Scientist: The surface this nanobody covers is mostly loops, with some helix, on a permuted papain-like amidase of the YaeF/Yiix C92 family from unclassified Bacteroidota. Numbering runs sequentially along each chain.

The target is: MKQVLFLFMLMTIINNIVAKAQNSIVKIDSFKLQNGDLLFQDLDCGLFCDAIEEVTNGINGAKLSHVGIVLIINDSIFLIEAISKGVSITSFHDFINRSFDADGNPKVFVGRLKDEYQHLIPFAMKEAISIIGKPYDEDFDINNDAYYCSEIVYTAFFRANNNQVFFELQPMTYISPNTGKTYEIWTDYFKKLKIPIPEGKPGINPGGISRSCYLNIYYPYGKPLGLKK

The starting binder is: QVQLQESGGGLVQPGGSLRLSCAASGSSFRFHAMGWYRQTPGNQRELVATIYSGGSTNYADSLKGRFTISRENAENTVYLQMNSLKPEDTAIYYCKYEIRYPSLRTEDYWGQGTQVTVSS

Predicted structure:
Amino acid sequence: MKQVLFLFMLMTIINNIVAKAQNSIVKIDSFKLQNGDLLFQDLDCGLFCDAIEEVTNGINGAKLSHVGIVLIINDSIFLIEAISKGVSITSFHDFINRSFDADGNPKVFVGRLKDEYQHLIPFAMKEAISIIGKPYDEDFDINNDAYYCSEIVYTAFFRANNNQVFFELQPMTYISPNTGKTYEIWTDYFKKLKIPIPEGKPGINPGGISRSCYLNIYYPYGKPLGLKK
Amino acid sequence: QVQLQESGGGLVQPGGSLRLSCAASGSSFRFHAMGWYRQTPGNQRELVATIYSGGSTNYADSLKGRFTISRENAENTVYLQMNSLKPEDTAIYYCKYEIRYPSLRTEDYWGQGTQVTVSS
């Protein structure tokens, strides 16, 4: 009885979110988002974002620190993303209004699976939805039941692809390419967590995903820093 | 860790101007946002102005056109230029320093406050 009532309340909450979000439709209609689109974002979060961006360039030199997966419900646009409160559904309006270029446009661009891979999207969306509510992965550990932003994308498409790699993992580095030393901000970060710096452990970041040969890239909004052409 | 040093407060006549400054030290962390809040007795702190690391700004609606926030990157310092001051601008002005993590979590640091008094 209580489990059934809880499930009904959860479904009602989801439906209410959809109803409220119907007025948050994309205002600039030059580009139509679809389920499974990846929104790559430059968060402009100071030294942490700088450190992430310096060790992994995005496509065409873009400086990227975040990514979310587009979820469309009744023509309303949302993002599935990992943030401090966990794997969450965020309105398009709230997602895109986090960081702006010099012209006042959102520092976001779109990665869309090429036609030959779009058959994975329904399965990847099911997997991404299934992890909503999981905690944020503060440890950046691909092997736990917590998720950071690009880990959602990796996991959703890995599972959609019959548990085979789609977006590749790489050994992660916390070492500055400019100094050859670990960034102080990472030393402090992992010291607060009381774990060793996971140098060389497998992971994935937004820059790496954006360079995948499986994606077409579109620039309907502003431009992340560092973007050429 | 982050230490904030505010200066520039004091007594000024109505219609006058003041320039507040806030210098951040004690950390290599670059701010996501720095700004000014003010508080009168018996009320909550309210936003005055914020400047983000990318250079964009945000002001309380009632203060647009009279107050200007700006920054000096070399010293991690922000300024609040307050013009056409009115008695209702009398308050304690607090500097806020905000760090944002990749998870979008933030950490806020506050100064001790500087008094601004607008009186004849």

Colleague: Every structure and binding effect we discuss is inferred by computation, not observed.

Scientist: The first mutant changes the binder's Ser53 to Val, Arg100 to Leu and Tyr101 to Gly. On the target, Ser53 hydrogen-bonds to the Asp44 backbone, Arg100 rests on Cys45, and Tyr101 on Phe48 and Tyr189. What happens?

Colleague: Predicted binding is weaker, and no reliable pose emerges. Losing a hydroxyl and an aromatic ring could both matter, but the changes can't be separated.

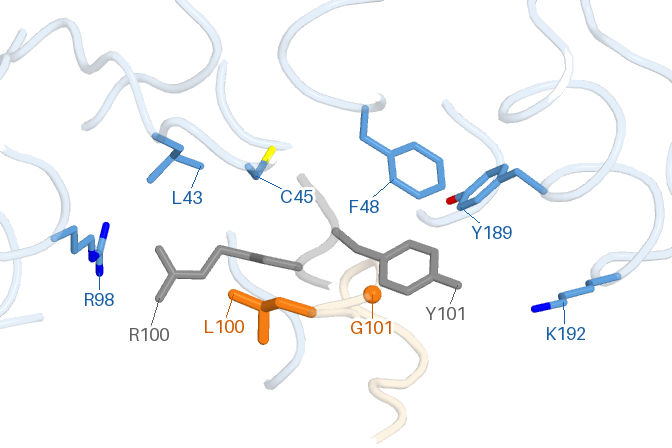
Arg100 to Leu and Tyr101 to Gly on the earlier pose near Cys45, Phe48 and Tyr189, with old side chains gray, new ones orange and target residues blue. The close-ups each come from a single predicted structure, whose polar contacts are dashed; the text goes by what most predictions agree on, which may be fewer bonds.

Scientist: Back on the starting sequence, what about Ser103 to Val, Leu104 to Ile and Arg105 to Leu? Ser103 bonds backbone to backbone with the target's Ser84 and touches Tyr136. Leu104 meets Leu43, Ile83 and Arg98, while Arg105 grazes Ser84 and Glu138.

Colleague: That is predicted to be harmful, and the binder's placement is uncertain. Valine and isoleucine branch close to the backbone, which might distort this stretch of CDR3.

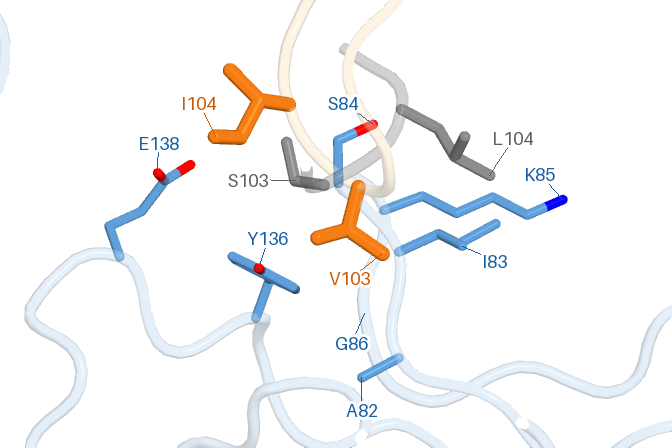
Ser103 to Val and Leu104 to Ile, overlaid on the earlier pose near the target's Ile83, Ser84 and Tyr136.

Scientist: And Ser53 to Arg alone, replacing the CDR2 residue that bonds to the target's Asp44?

Colleague: Predicted binding is stronger, so this becomes the parent sequence. Arginine lies against the target's Gly46 and forms a salt bridge with Asp50. Its length and positive charge probably let it use an acid that serine cannot.

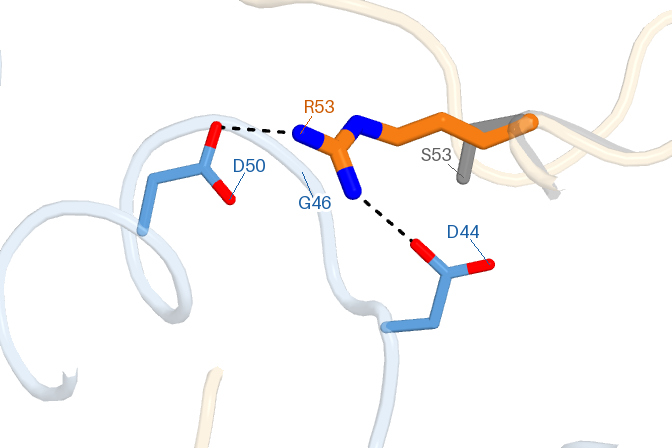
Ser53 to Arg beside the target's Asp44, Gly46 and Asp50.

Scientist: Next come Arg30 to Asn, Ser56 to Gly and Ser103 to Asn. Arg30 leans on the target's Leu47, Ser56 has no lasting contact, and Ser103 sits at Ser84 and Tyr136.

Colleague: Together they are predicted to be helpful, and all carry forward. The pose shifts. Asn30 adds a hydrogen bond to the Leu47 backbone, Asn103 keeps serine's contacts and adds Ile83, and Gly56 stays unengaged. The binder's Arg100 also bonds to the backbone of the target's Leu43 and Arg98. The benefit may be shared.

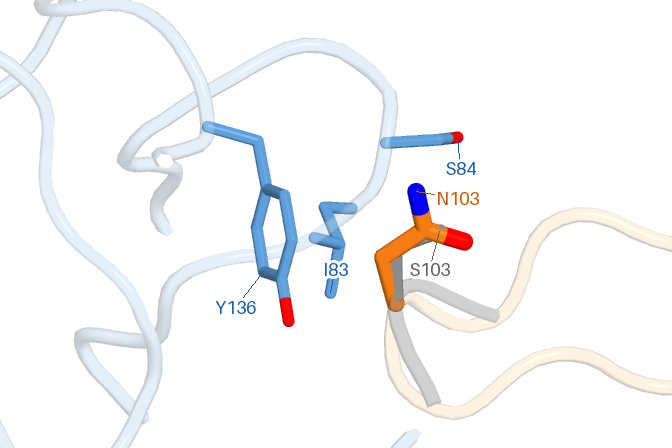
Ser103 to Asn with the target's Ile83, Ser84 and Tyr136.

Scientist: What of Tyr101 to His, Pro102 to Ala and Leu104 to Ile? Tyr101 covers the target's Phe48, Pro102 meets Cys45, Phe48 and Ile52, and Leu104 still touches Leu43, Ile83 and Arg98.

Colleague: Predicted binding is much weaker, with no dependable pose. Shrinking or reshaping these side chains together may undo CDR3's hydrophobic fit.

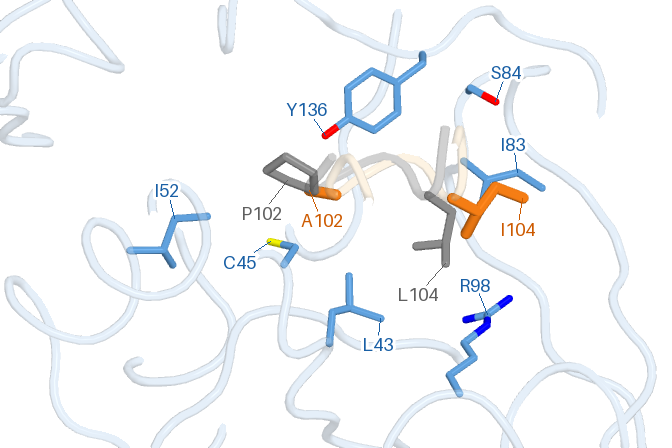
Pro102 to Ala and Leu104 to Ile, superimposed on the earlier pose near the target's Leu43, Ile52 and Ile83.

Scientist: Suppose we change just Asn30 to Ile. The asparagine touches the target's Leu47 and bonds to its backbone.

Colleague: The change is predicted to be harmful. Isoleucine only brushes the target's Gly46 and Asp50, and the binder's Arg53 comes off Gly46. It seems to give up a polar contact without gaining useful packing.

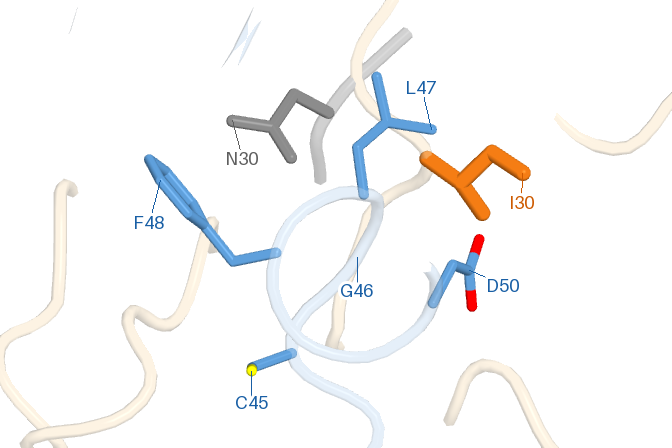
Asn30 to Ile near the target's Gly46, Leu47 and Asp50.

Scientist: How about His32 to Phe with Arg53 to Lys? His32 bonds to the target's Asp44 backbone, and Arg53 engages Gly46 and Asp50.

Colleague: The pair makes predicted binding far weaker. Phe32 lies against Asp44 but cannot make histidine's hydrogen bond. Lys53 keeps the salt bridge yet loses Gly46, and the binder's Arg100 loses its bond to Leu43. Keeping the charge is apparently not enough, though either change could be responsible.

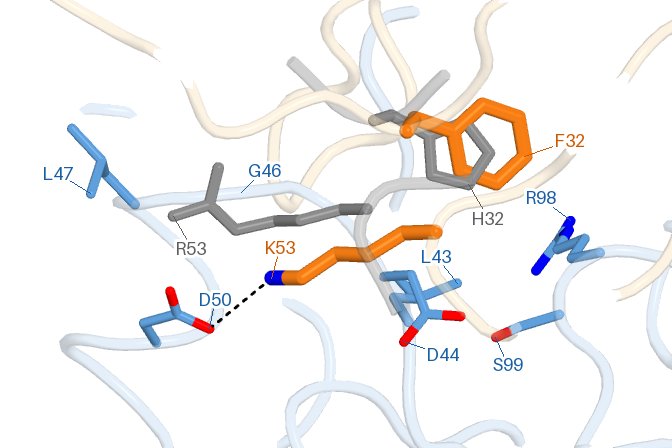
His32 to Phe and Arg53 to Lys around the target's Asp44, Gly46 and Asp50.

Scientist: Now take Tyr52 to Phe and Pro102 to Ile. Tyr52 has no stable partner, while Pro102 contacts the target's Cys45, Phe48 and Ile52.

Colleague: Predicted binding is stronger, and both join the parent sequence. Phe52 settles on the target's Ser99 and Phe100, and Ile102 on Cys45 and Ile52. In CDR1, Asn30 releases the target's Leu47, while Phe29 bonds to its backbone and packs against it and Ile185. Better nonpolar packing is a plausible reason.

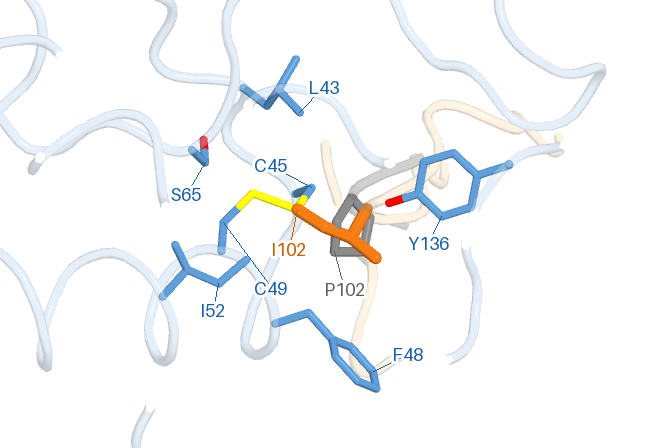
Pro102 to Ile among the target's Cys45, Phe48 and Ile52.

Scientist: Then Phe29 to Tyr, at the target's Leu47 and Ile185, with Ile102 to Val, at Cys45 and Ile52?

Colleague: Here predicted binding is weaker. Tyr29 hardly reaches Leu47, which Asn30 takes back, and the binder's Phe31 loses a backbone bond to Gly46. Val102 touches Phe48 instead of its old partners, so it may be too short to fill the space.

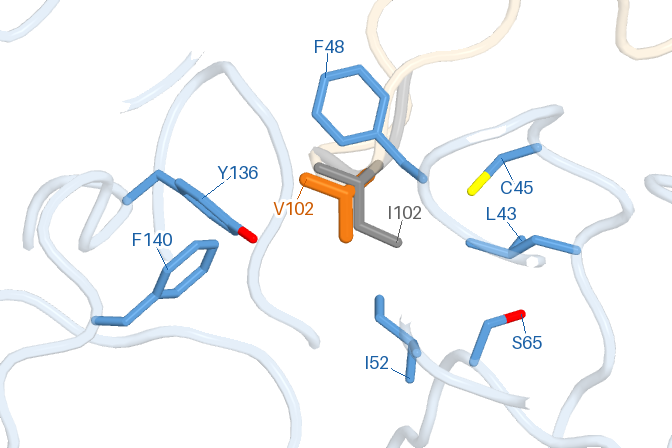
Ile102 to Val near the target's Cys45, Phe48 and Ile52.

Scientist: Consider Asn103 to Phe and Arg105 to Thr. Asn103 holds the target's Ser84 and Tyr136, and Arg105 only skims Ser84.

Colleague: This mutant is predicted to be very harmful, and has no trustworthy pose. A bulky ring might disrupt the backbone pairing with Ser84, but that is a guess.

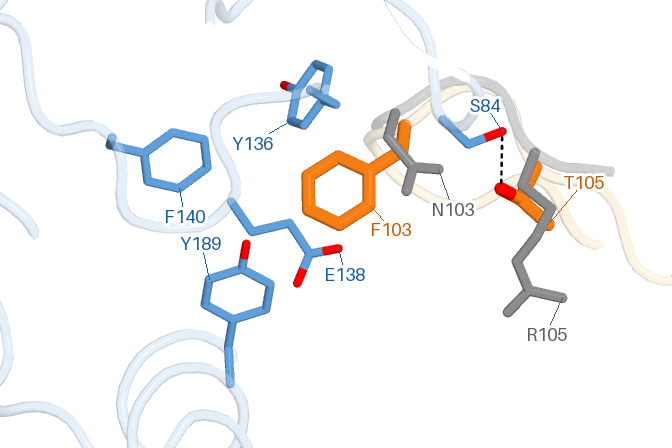
Asn103 to Phe and Arg105 to Thr near the target's Ser84, Tyr136 and Glu138.

Scientist: What does His32 to Ser do alone? The histidine now bonds to the backbone of the target's Leu43, Asp44 and Arg98.

Colleague: It is predicted to be harmless, with no gain either, so the parent sequence keeps histidine. Ser32 makes only glancing contact with Asp44 and Cys45. The binder's Phe29 lets go, but Asn30 regains Leu47 and Phe52 reaches Arg98, which may compensate.

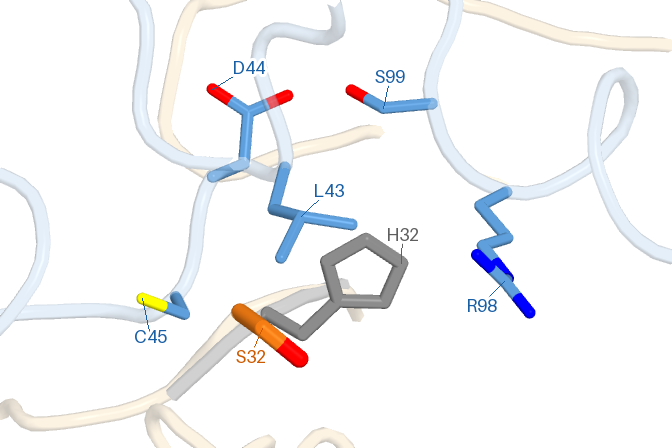
His32 to Ser beside the target's Leu43, Asp44, Cys45 and Arg98.

Scientist: Another mutant has Arg100 to Ser, Ile102 to Leu and Arg105 to Asn. Arg100 lies on the target's Cys45 and Arg98, bonding to the latter's backbone. Ile102 meets Cys45 and Ile52, and Arg105 grazes Ser84.

Colleague: Predicted binding is much weaker. Ser100 scarcely reaches Cys45, Leu102 keeps only Ile52, and Asn105 rests on Ser84. Uncovering Cys45 is a likely cost.

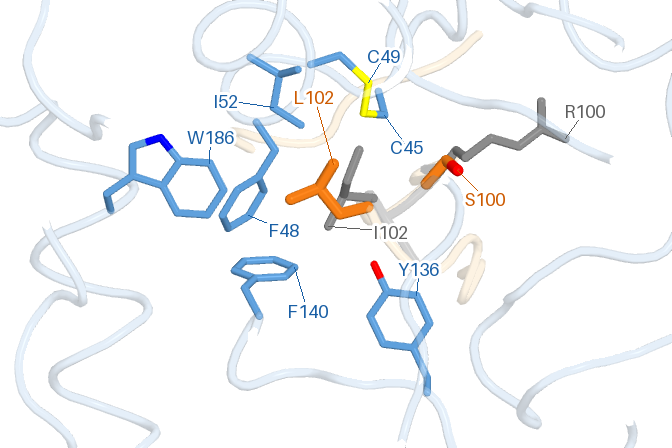
Ile102 to Leu and Arg100 to Ser near the target's Cys45, Phe48 and Ile52.

Scientist: And Phe31 to Thr, His32 to Arg and Arg105 to Ser? Phe31 pairs its backbone with the target's Gly46, His32 bonds to Leu43, Asp44 and Arg98, and Arg105 remains peripheral.

Colleague: They are predicted to be very harmful, leaving the pose unresolved. Since serine is tolerated at 32, arginine may bring crowding or repulsion from the target's Arg98, though the other changes could matter too.

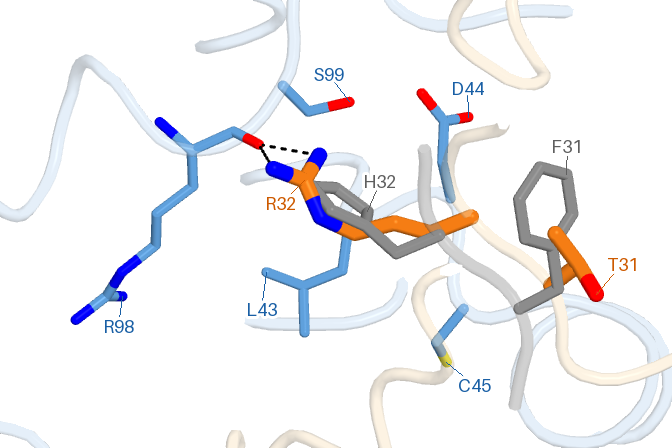
His32 to Arg and Phe31 to Thr near the target's Asp44, Cys45 and Arg98.

Scientist: What follows from Arg53 to Ser, Asn58 to Lys and Asn103 to Ser? On the target, Arg53 holds Gly46 and Asp50, Asn58 touches Phe100, and Asn103 meets Ser84 and Tyr136.

Colleague: Far weaker predicted binding, and a shifted pose. Ser53 touches Leu47, Lys58 finds no steady partner, and the binder's Phe29 disengages. Ser103 preserves asparagine's contacts, so I suspect the lost Asp50 salt bridge.

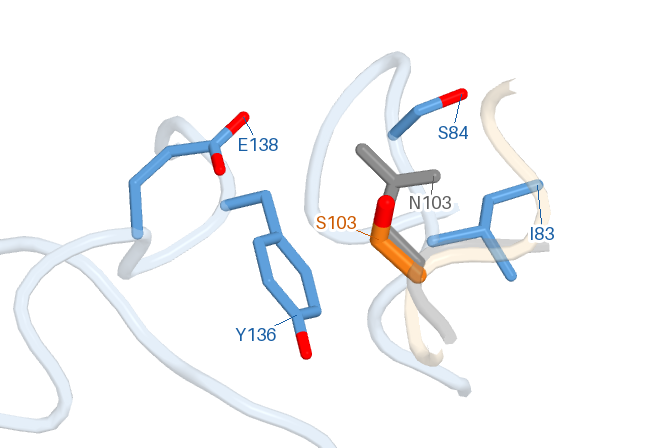
Asn103 to Ser with the target's Ile83, Ser84 and Tyr136.

Scientist: Take Phe29 to Tyr, Thr57 to Lys and Leu104 to Asp. Phe29 contacts the target's Leu47 and Ile185, Thr57 skims the loop around Asp101, and Leu104 nestles among Leu43, His66, Ile83 and Arg98.

Colleague: The combination is predicted to be harmful. Tyr29 keeps its contacts this time and adds Phe48, while Lys57 stays marginal. Asp104 forms a salt bridge with Arg98, but loses Leu43 and His66 and approaches the target's negative Glu81. The binder's Arg100 also loses its bond to Arg98 and sits near that like charge. Acid probably suits this partly greasy pocket poorly.

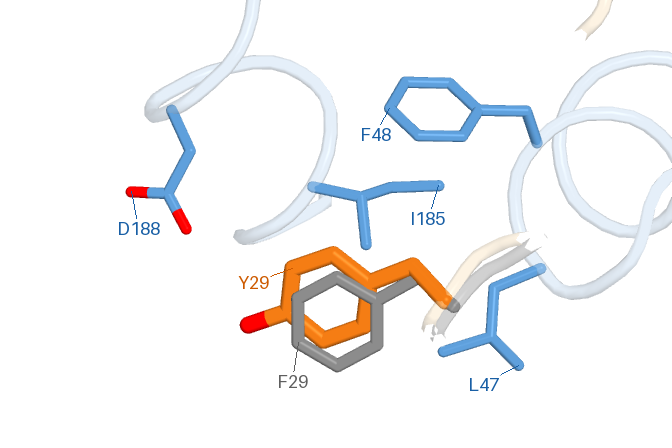
Phe29 to Tyr near the target's Leu47, Phe48 and Ile185.

Scientist: What about Thr57 to Val, Asn58 to Lys and Arg100 to Met? Thr57 grazes the target's Asp101 loop, Asn58 touches Phe100, and Arg100 contacts Cys45 and Arg98.

Colleague: Predicted binding is stronger, and all are kept. Val57 bonds backbone to backbone with Asp101, Lys58 lies on Phe100, and Met100 packs against Leu43 and Cys45. Methionine offers reach without a positive charge beside Arg98, which may help, although no mutant isolates it.

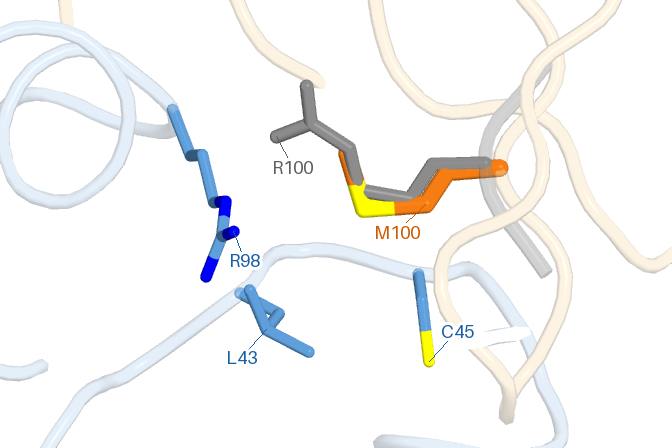
Arg100 to Met among the target's Leu43, Cys45 and Arg98.

Scientist: Which design is best overall?

Colleague: That last mutant, with a confidently modelled interface and much stronger predicted binding than the start: QVQLQESGGGLVQPGGSLRLSCAASGSSFNFHAMGWYRQTPGNQRELVATIFRGGGVKYADSLKGRFTISRENAENTVYLQMNSLKPEDTAIYYCKYEIMYINLRTEDYWGQGTQVTVSS

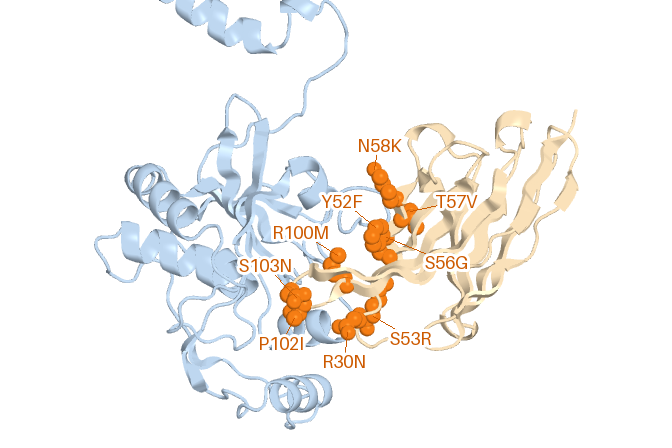
The final complex, with the target pale blue, the binder pale orange and side chains that differ from the start as orange spheres.

Scientist: So what does this target want?

Colleague: The predictions favor arginine at binder position 53, facing the target's Asp50, the one gain traced to a single change. They favor nonpolar CDR3 side chains: Met100 on Leu43 and Cys45, Ile102 on Phe48 and Ile52, and Leu104 by Ile83. The binder's Phe29 covers Leu47 and Ile185, and its Phe52 covers Ser99 and Phe100. Backbone bonds from binder positions 29, 31, 57 and 103 complete the interface, with a small polar residue at 103 and histidine or serine at 32.

They disfavor isoleucine at 30. On the less certain evidence of combined changes, avoid shortening 53, a tiny residue at 100, phenylalanine or arginine at 32, a ring at 103, and acid or isoleucine at 104.